# Substitutions in a minibinder against 2-C-methyl-D-erythritol 4-phosphate cytidylyltransferase

The target is 2-C-methyl-D-erythritol 4-phosphate cytidylyltransferase from Verrucomicrobiota.

Target sequence: MGFDKIFAMLHGKPVLYWSIAGFQECADIHEIIVVTRAEKLDEVKKLVAAEKLTKVSAVVEGGAERHLSVWNGLRAIHAEGSQFVAIHDAARPLITPKLISACIALAKKNGSACCASPIPDTVKRASHENLVTEDVERQNLWAMQTPQIFSSALIMQAYASLMARNELVTDEVSAIQKIGKRVALLENDDYNFKITFPRDLPLAEQVIDIRNGQEKKR

Starting binder sequence: RRKLNLDDDGNFILSPEEMEELMKEVEKIADEELPDNPEAREEFLRFVRIMFSGGFQGRGTADEYLEKYGLEDIDEIIADLLRSLRTLAKRFKQ

Folding the sequences together gives this model.
Amino acid sequence: MGFDKIFAMLHGKPVLYWSIAGFQECADIHEIIVVTRAEKLDEVKKLVAAEKLTKVSAVVEGGAERHLSVWNGLRAIHAEGSQFVAIHDAARPLITPKLISACIALAKKNGSACCASPIPDTVKRASHENLVTEDVERQNLWAMQTPQIFSSALIMQAYASLMARNELVTDEVSAIQKIGKRVALLENDDYNFKITFPRDLPLAEQVIDIRNGQEKKR
Amino acid sequence: RRKLNLDDDGNFILSPEEMEELMKEVEKIADEELPDNPEAREEFLRFVRIMFSGGFQGRGTADEYLEKYGLEDIDEIIADLLRSLRTLAKRFKQ
């Protein structure tokens, strides 16, 4: 309510701008659909125009749940020749063209791919009273990120099945797995964290500054 | 009765002729379910074209139909698919 992470500023531009810019700059990306709240449609359209984000073909209203927002985005796709769809959190502004292209390459090999990282911390399950109830085996346990990239045919088939049956899923990977397909994980060792709290903003700005300094050196 | 066509990997495949017939029926569904909304009609048809852009190659889909019906009859599978697409078309109304 009080912290609007998507429109918070990083170096004078909204978090959303940075999330789109990574895709705009990626040679492997040809069309971008932005899904946002109804009251933000005009603001986002102005941003897209002002920043000359030419690959953005539509800014559409999201739904009450994540899967409904993805549904609205999939319906807005015009590029029938594209074989893959990338789904990305608008709150992950540190996405890079390199990571996008790497994930696309893995998706071409496996049909679908998602950015993720192994969980380094010990993980426990707890009761509703926040008391530890059991150990969770950490081996092969991954923290999911975005982009998550699927063949266009595959994700549309998954969402068509979901919507025809009025079923709920927690995310895009779950929808794909529900139709019996497997999703490859791309380990990401670069910064791609989700802006969740105000304290994440200075950290994201520092990452941007470090990257700009590295480009100046070579 | 026609049998399911499987490729060497066990994937279910529609012939080009079967796919063409399927898409004709999809257009009929679009006309019936979305008669007064040309924008929704085009969205639905484009969505279905993208969904089938690699052909109909659903090994999970074929397994689902075999499990559900116990038959390899392509006509029954196409009929069930068309019923599902009619339900989907209704979601494009809003």
């Amino acid at each position: 309510m009080g912290f609007d992470k998507i429109f918070a500023m990083l170096h004078g531009k909204p978090v959303l701008y940075w999330s789109i810019a990574g895709f705009q700059e990626c040679a492997d990306i040809h069309e971008i659909i932005v899904v946002t709240r109804a009251e933000k449609l005009d603001e986002v359209k102005k941003l897209v125009a002002a920043e000359k984000l030419t690959k953005v073909s539509a800014v559409v209203e999201g739904g009450a749940e994540r899967h409904l927002s993805v549904w609205n985005g999939l319906r807005a796709i015009h590029a029938e020749g594209s074989q893959f769809v990338a789904i990305h959190d608008a709150a992950r502004p540190l996405i890079t063209p390199k990571l996008i292209s790497a994930c696309i390459a893995l998706a071409k090999k496996n049909g679908s791919a998602c950015c993720a990282s192994p969980i380094p911390d010990t993980v426990k399950r707890a009761s509703h009273e926040n008391l530890v109830t059991e150990d969770v085996e950490r081996q092969n346990l991954w923290a999911m990120q975005t982009p998550q990239i699927f063949s266009s045919a595959l994700i549309m088939q998954a969402y068509a099945s979901l919507m025809a049956r009025n079923e709920l899923v927690t995310d895009e990977v779950s929808a794909i797995q529900k139709i019996g397909k497997r999703v490859a994980l791309l380990e990401n060792d670069d910064y791609n964290f989700k802006i969740t709290f105000p304290r994440d903003l200075p950290l994201a700005e520092q990452v941007i500054d470090i990257r700009n300094g590295q480009e100046k050196k070579r | 009765r026609r049998k399911l066509n499987l490729d060497d990997d066990g994937n279910f495949i529609l012939s080009p002729e079967e796919m063409e017939e399927l898409m004709k029926e999809v257009e009929k569904i679009a006309d019936e379910e979305l008669p007064d909304n040309p924008e929704a009609r085009e969205e639905f048809l484009r969505f279905v074209r993208i969904m089938f852009s690699g052909g109909f190659q659903g090994r999970g889909t074929a397994d689902e139909y075999l499990e559900k019906y116990g038959l390899e009859d392509i006509d029954e599978i196409i009929a069930d698919l068309l019923r599902s697409l009619r339900t989907l078309a209704k979601r494009f109304k809003q």

All structures and outcomes here come from computed predictions, not from measurements.

## Asp57, Lys91 and Leu92

With aspartate in place of Gln57, lysine in place of Arg91 and leucine in place of Phe92, is the binder predicted to attach better?

No, far less well, and it has no reliable pose. In its fourth helix, Arg91 hydrogen-bonds to the backbone of target Met163, and Phe92 rests against target Trp71 and Arg75. Disturbing these may cost more than changing loop residue Gln57, which only grazes target Lys181. The starting design remains the incumbent, the best so far and the basis for the next trial.

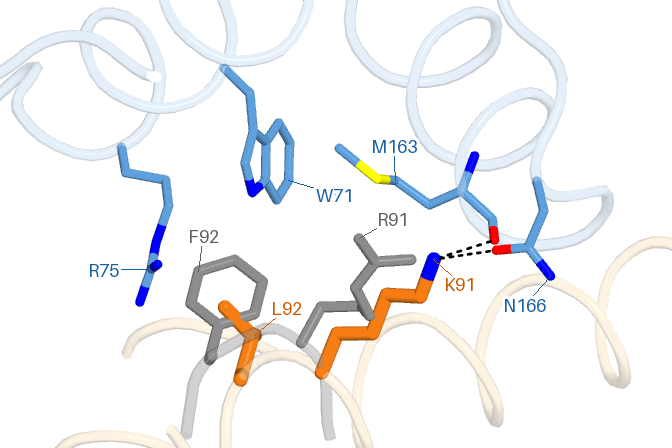
Lysine in place of Arg91 and leucine in place of Phe92 (old side chains gray, new orange), with target Trp71, Arg75 and Met163 (blue). Each close-up shows one of several predicted models, with close polar atoms joined by dashes; the description keeps to bonds found in a majority of the models.

## Glu88 and His92

Is the variant with glutamate in place of Leu88 and histidine in place of Phe92 predicted to bind more strongly?

No, it appears far weaker, and the incumbent stays. Both original side chains cover target Trp71, and Leu88 also meets target Ala160. The variant cannot be placed with confidence, plausibly because a charge and a polar ring suit this nonpolar patch poorly.

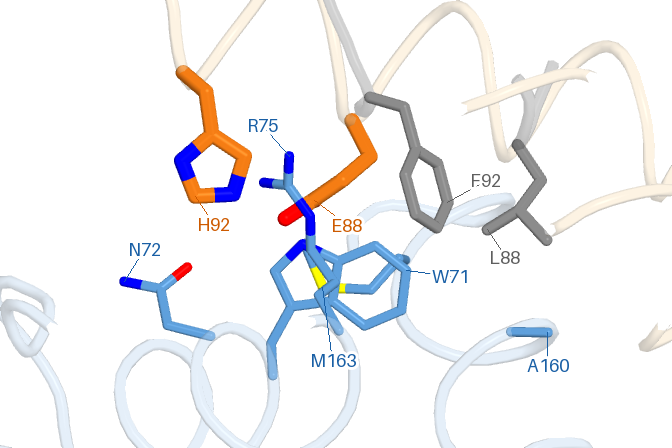
Glutamate in place of Leu88 and histidine in place of Phe92, overlaid on the earlier pose beside target Trp71, Arg75 and Ala160.

## Leu47, Lys49 and Trp51

Does a binder with leucine in place of Phe47, lysine in place of Arg49 and tryptophan in place of Met51 outperform the incumbent?

No, it is predicted to underperform badly, with no settled pose. In the binder's second helix, Phe47 lies against target Trp71, Leu74 and Met156, Arg49 pairs with target Glu80, and Met51 meets target Met156 and Gln157. Lysine keeps the charge, so reshaping the two hydrophobic residues seems the likelier cause.

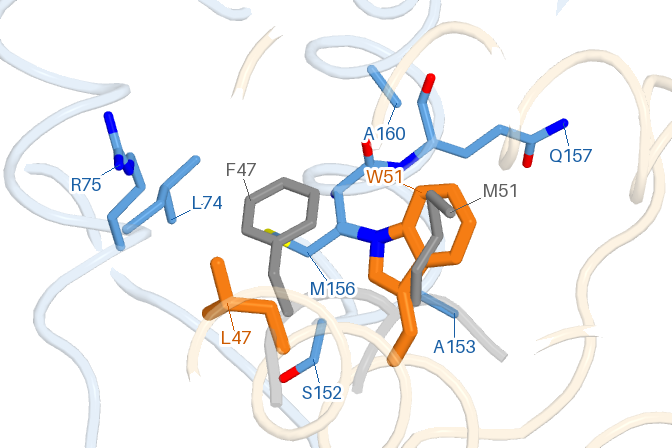
Tryptophan in place of Met51 and leucine in place of Phe47, with target Leu74, Met156 and Gln157.

## Tyr47, Pro50 and Ala60

How do tyrosine in place of Phe47, proline in place of Ile50 and alanine in place of Gly60 alter recognition of the target?

Predicted recognition worsens sharply, leaving no credible pose, so none is kept. Binder Ile50 sits against target Glu80, Ser152 and Met156, while loop residue Gly60 makes only glancing contact. Proline lacks the backbone hydrogen a helix needs, making it the leading suspect, though the trial does not isolate it.

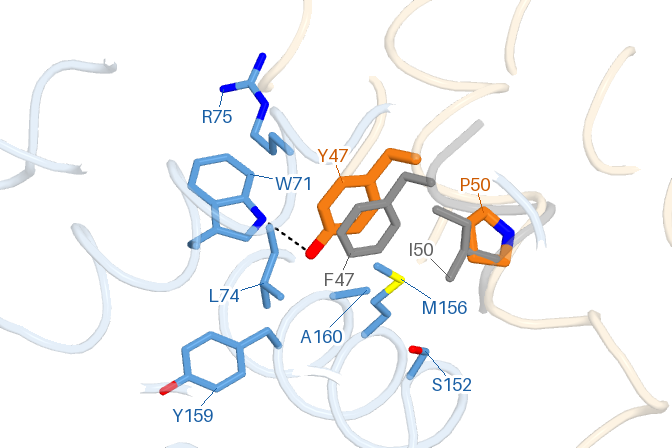
Tyrosine in place of Phe47 and proline in place of Ile50, with target Trp71, Ser152 and Met156.

## Phe43, Val91 and Arg92

Does the binder attach better with phenylalanine in place of Glu43, valine in place of Arg91 and arginine in place of Phe92?

No, its modelled attachment is far poorer than the incumbent's, and its position uncertain. Binder Glu43 forms a salt bridge with target Arg75. Removing that acid while turning Phe92 into a positive residue beside the same arginine may create repulsion.

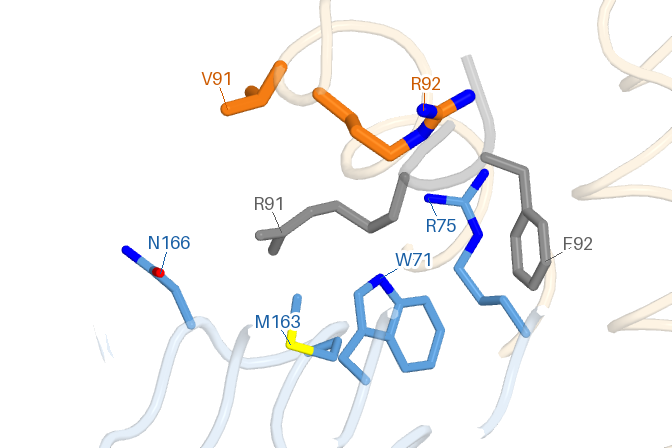
Valine in place of Arg91 and arginine in place of Phe92, overlaid on the earlier pose beside target Trp71, Arg75 and Met163.

## Ala43, Lys49 and Leu91

Is stronger binding predicted with alanine in place of Glu43, lysine in place of Arg49 and leucine in place of Arg91?

No, it appears comparable, so the incumbent stays. Ala43 gives up the salt bridge to target Arg75, while Lys49 preserves the one to target Glu80. Leu91 loses the hydrogen bond to target Met163 but lies against it and Trp71, and its backbone bonds to target Arg75. The lost polar contacts seem dispensable or compensated.

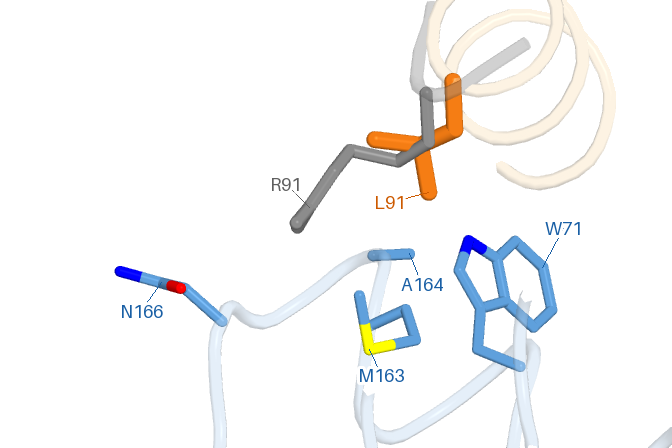
Leucine in place of Arg91, with target Trp71 and Met163.

## Ile47, Leu60 and Lys64

Is it correct that isoleucine in place of Phe47, leucine in place of Gly60 and lysine in place of Glu64 improve on the incumbent?

No, the variant is predicted to underperform. Ile47 reaches target Arg75 but loses Leu74, and Leu60 only skims the target. In the binder's third helix, reversing the charge at position 64 removes a salt bridge with target Arg165. Either loss could contribute.

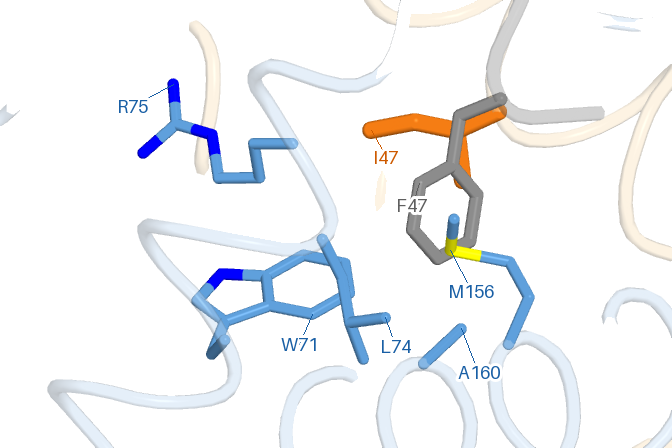
Isoleucine in place of Phe47, with target Trp71, Leu74, Arg75 and Met156.

## Trp47, His49 and Met88

What happens to recognition with tryptophan in place of Phe47, histidine in place of Arg49 and methionine in place of Leu88?

It worsens in the prediction, and the variant is dropped. Trp47 keeps the old contacts and adds a hydrogen bond to the backbone of target Met156, while Met88 touches the same residues as leucine. However, His49 loses the salt bridge to target Glu80, and binder Arg46 no longer lies against target His78 and Glu80. Weakening this polar edge may outweigh the gain.

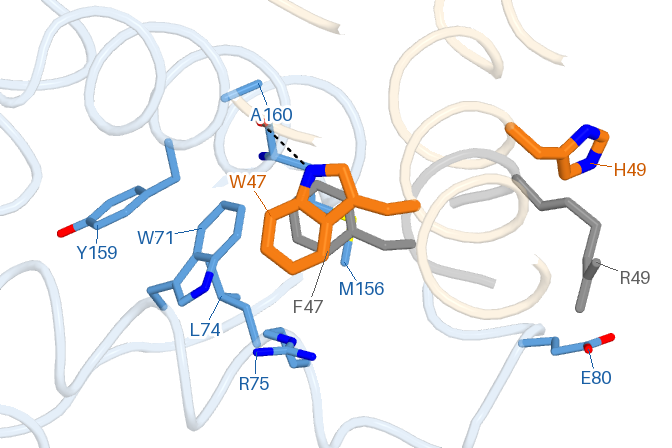
Tryptophan in place of Phe47 and histidine in place of Arg49, with target Trp71, Glu80 and Met156.

## Thr47, Ile53 and Trp60

With threonine in place of Phe47, isoleucine in place of Ser53 and tryptophan in place of Gly60, does the binder attach better?

No, it is expected to attach far less well than the incumbent. Small, polar Thr47 retains target Met156 but loses Trp71 and Leu74, and the bulkier loop residues scarcely reach the target. The binder shifts, and its Arg46 loses a hydrogen bond to the backbone of target Ile77. An underfilled hydrophobic site is a likely explanation.

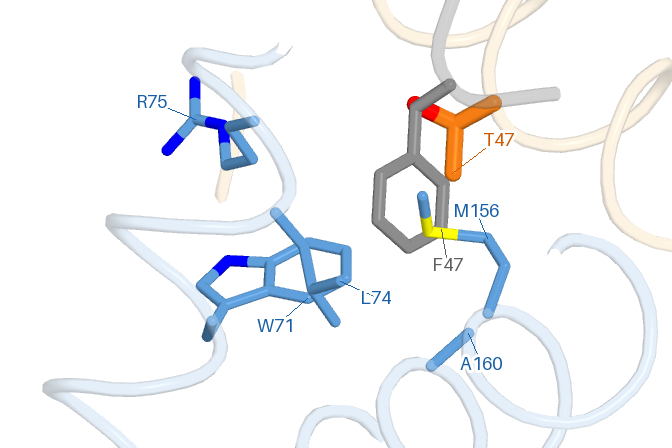
Threonine in place of Phe47, with target Trp71, Leu74 and Met156.

## Arg68, Ile88 and Tyr91

Is the variant with arginine in place of Lys68, isoleucine in place of Leu88 and tyrosine in place of Arg91 predicted to bind more strongly?

Yes, it appears stronger and becomes the incumbent. Ile88 keeps target Trp71 and Ala160 and adds Met163 and Ala164. Tyr91 lies against target Trp71, Arg75 and Met163, with its backbone bonding to Arg75, while binder Arg68 makes no lasting contact.

The pose moves, bringing binder Phe47 against target Arg75 but costing Glu43 its salt bridge and Phe92 its contact with target Trp71. Broader nonpolar packing by the fourth helix probably compensates, though no single substitution can take the credit.

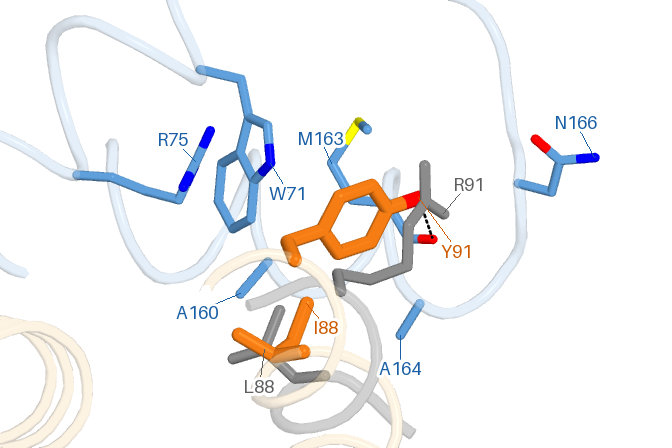
Tyrosine in place of Arg91 and isoleucine in place of Leu88, with target Trp71, Arg75, Met163 and Ala164.

## Arg47, Tyr56 and Asp84

Does a binder with arginine in place of Phe47, tyrosine in place of Phe56 and aspartate in place of Ser84 outperform the new incumbent?

No, its computed binding is far worse, without a dependable pose. Binder Phe56 and Ser84 only brush target Gln157 and Ala164, respectively. Arg47 would put a positive charge into a hydrophobic site beside target Arg75, and Asp84 an acid near a nonpolar surface. Both could be costly.

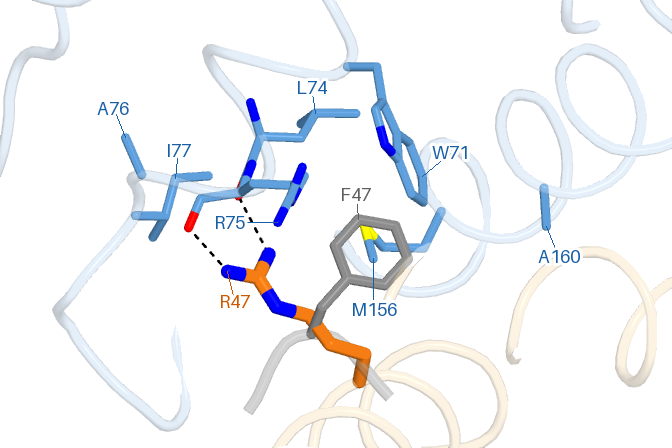
Arginine in place of Phe47, with target Trp71, Leu74, Arg75 and Met156.

## Tyr47, Tyr58 and Ile91

How do tyrosine in place of Phe47, tyrosine in place of Gly58 and isoleucine in place of Tyr91 alter recognition?

Modelled recognition worsens, and the incumbent stays. Tyr47 keeps the ring's contacts and bonds to the backbone of target Met156, while Tyr58 only grazes target Gln157. Ile91 loses both its packing and its backbone bond with target Arg75. The pose shifts, restoring the earlier contacts of binder Glu43 and Phe92. Losing the ring at 91 or the flexible glycine at 58 may explain the decline.

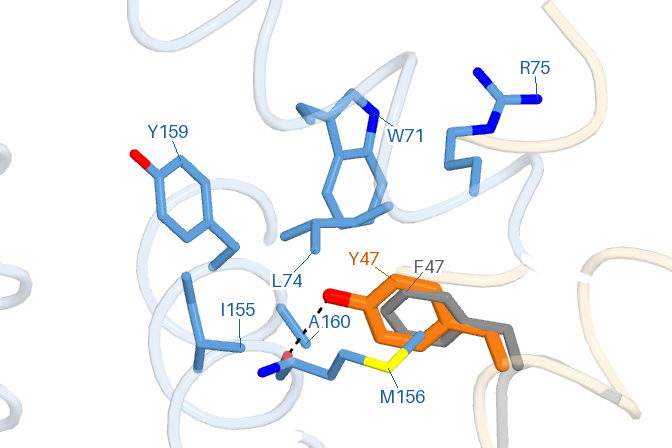
Tyrosine in place of Phe47, with target Trp71, Leu74, Arg75 and Met156.

## Leu47, Trp51 and Arg91

Does attachment improve with leucine in place of Phe47, tryptophan in place of Met51 and arginine in place of Tyr91?

No, it is predicted to be far poorer than the incumbent's, and no convincing pose emerges. Leu47 and Trp51 also fare badly together in the starting design, suggesting a poor fit around target Met156. Arg91 additionally removes the ring that lies against target Trp71.

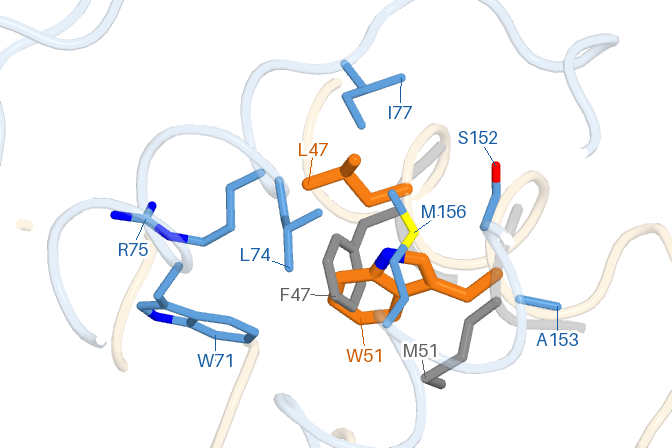
Tryptophan in place of Met51 and leucine in place of Phe47, overlaid on the earlier pose beside target Trp71, Leu74 and Met156.

## Gln46, Gln49 and Asn56

Is stronger binding predicted with glutamine in place of both Arg46 and Arg49, and asparagine in place of Phe56?

No, it appears much weaker, with no reliable pose, and none is kept. Binder Arg46 bonds to the backbone of target Ile77 and rests against His78 and Glu80, while binder Arg49 pairs with that glutamate. Shorter, neutral glutamines cannot form salt bridges, which probably loosens this edge, although losing the loop's aromatic ring may also matter.

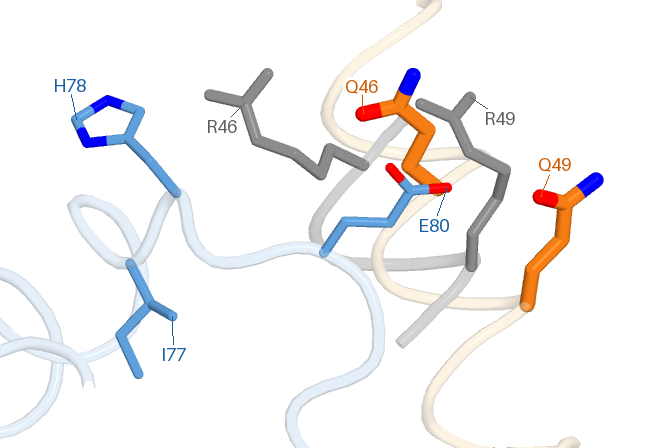
Glutamine in place of both Arg46 and Arg49, with target Ile77, His78 and Glu80.

## Ile46, Trp47 and Tyr57

Is it correct that isoleucine in place of Arg46, tryptophan in place of Phe47 and tyrosine in place of Gln57 improve on the incumbent?

No, the variant is predicted to underperform severely and cannot be placed confidently. Isoleucine's side chain cannot replace arginine's hydrogen bond to target Ile77. Tyr57 also replaces a residue that now lies against target Leu154. Since an earlier Trp47 variant retains a pose, the larger ring may not be the whole explanation.

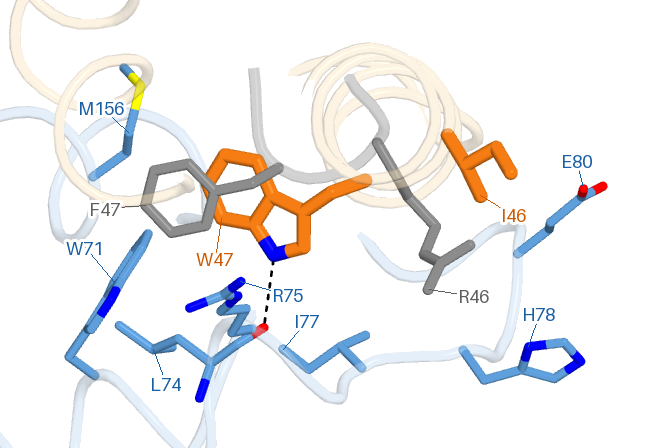
Tryptophan in place of Phe47 and isoleucine in place of Arg46, with target Trp71, Ile77, His78 and Glu80.

## Val57 and Ile84

How does recognition change with valine in place of Gln57 and isoleucine in place of Ser84?

Predicted recognition improves, and both substitutions join the incumbent. Where serine only brushes target Ala164, Ile84 settles against target Ala160, Ser161 and Ala164, extending the fourth helix's nonpolar face. Val57 gives up target Leu154, but binder Phe56 takes over that contact as the pose shifts. These changes may together outweigh a new approach between two positive residues, binder Arg68 and target Arg165.

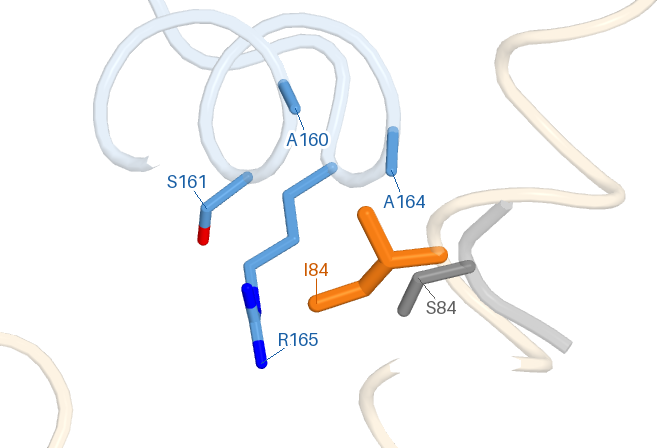
Isoleucine in place of Ser84, with target Ala160, Ser161 and Ala164.

## Tyr47, Met61 and Leu74

With tyrosine in place of Phe47, methionine in place of Thr61 and leucine in place of Ile74, does the binder attach better?

Yes, it is predicted to attach better, and all three are kept. Tyr47 preserves the aromatic packing and hydrogen-bonds to the backbone of target Met156. In the loop, Met61 reaches target Gln157 where threonine has no stable contact, while binder Leu74 stays off the interface.

Binder Tyr91 trades packing against target Arg75 for a bond to the backbone of target Met163, binder Phe92 regains target Trp71, and binder Arg68 no longer sits close to target Arg165. Tyr47 also occurs in poorer variants, so any benefit seems to depend on the accompanying substitutions.

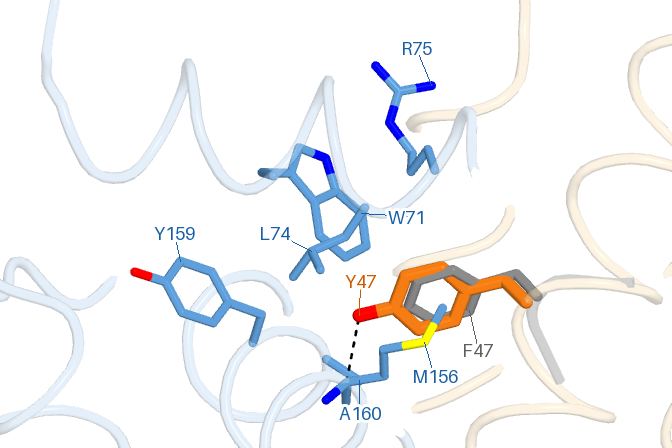
Tyrosine in place of Phe47, with target Trp71, Leu74, Arg75 and Met156.

## What does this target want from a binder?

The last variant is the best overall, with a confidently modelled interface and far better predicted binding than the start. Its new residues are Tyr47, Val57, Met61, Arg68, Leu74, Ile84, Ile88 and Tyr91.

Final binder sequence: RRKLNLDDDGNFILSPEEMEELMKEVEKIADEELPDNPEAREEFLRYVRIMFSGGFVGRGMADEYLERYGLEDLDEIIADLLRILRTIAKYFKQ

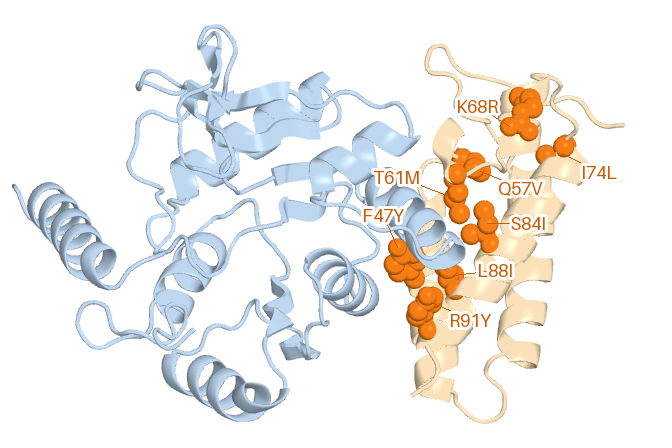
The final complex, with the target pale blue, the binder pale orange and side chains that differ from the start as orange spheres.

The predictions favor two binder helices covering the hydrophobic surface around target Trp71 and Met156. On the second helix, they favor phenylalanine or tyrosine at 47, supported by nonpolar Ile50 and Met51. Beside these, Arg46 and a positive residue at 49 hold the target's loop from Ile77 to Glu80.

On the fourth helix, they favor isoleucines at 84 and 88 over the patch around target Ala164, and aromatic rings at 91 and 92 against target Trp71. Binder loop residues Phe56 and Met61 extend the packing to target Leu154 and Gln157.

The predictions argue against small, aliphatic, charged or oversized side chains at binder position 47, proline at 50, charged or polar replacements at 88 and 92, and losing the positive charges facing target Glu80. Because every trial combines substitutions, each of these preferences remains an inference.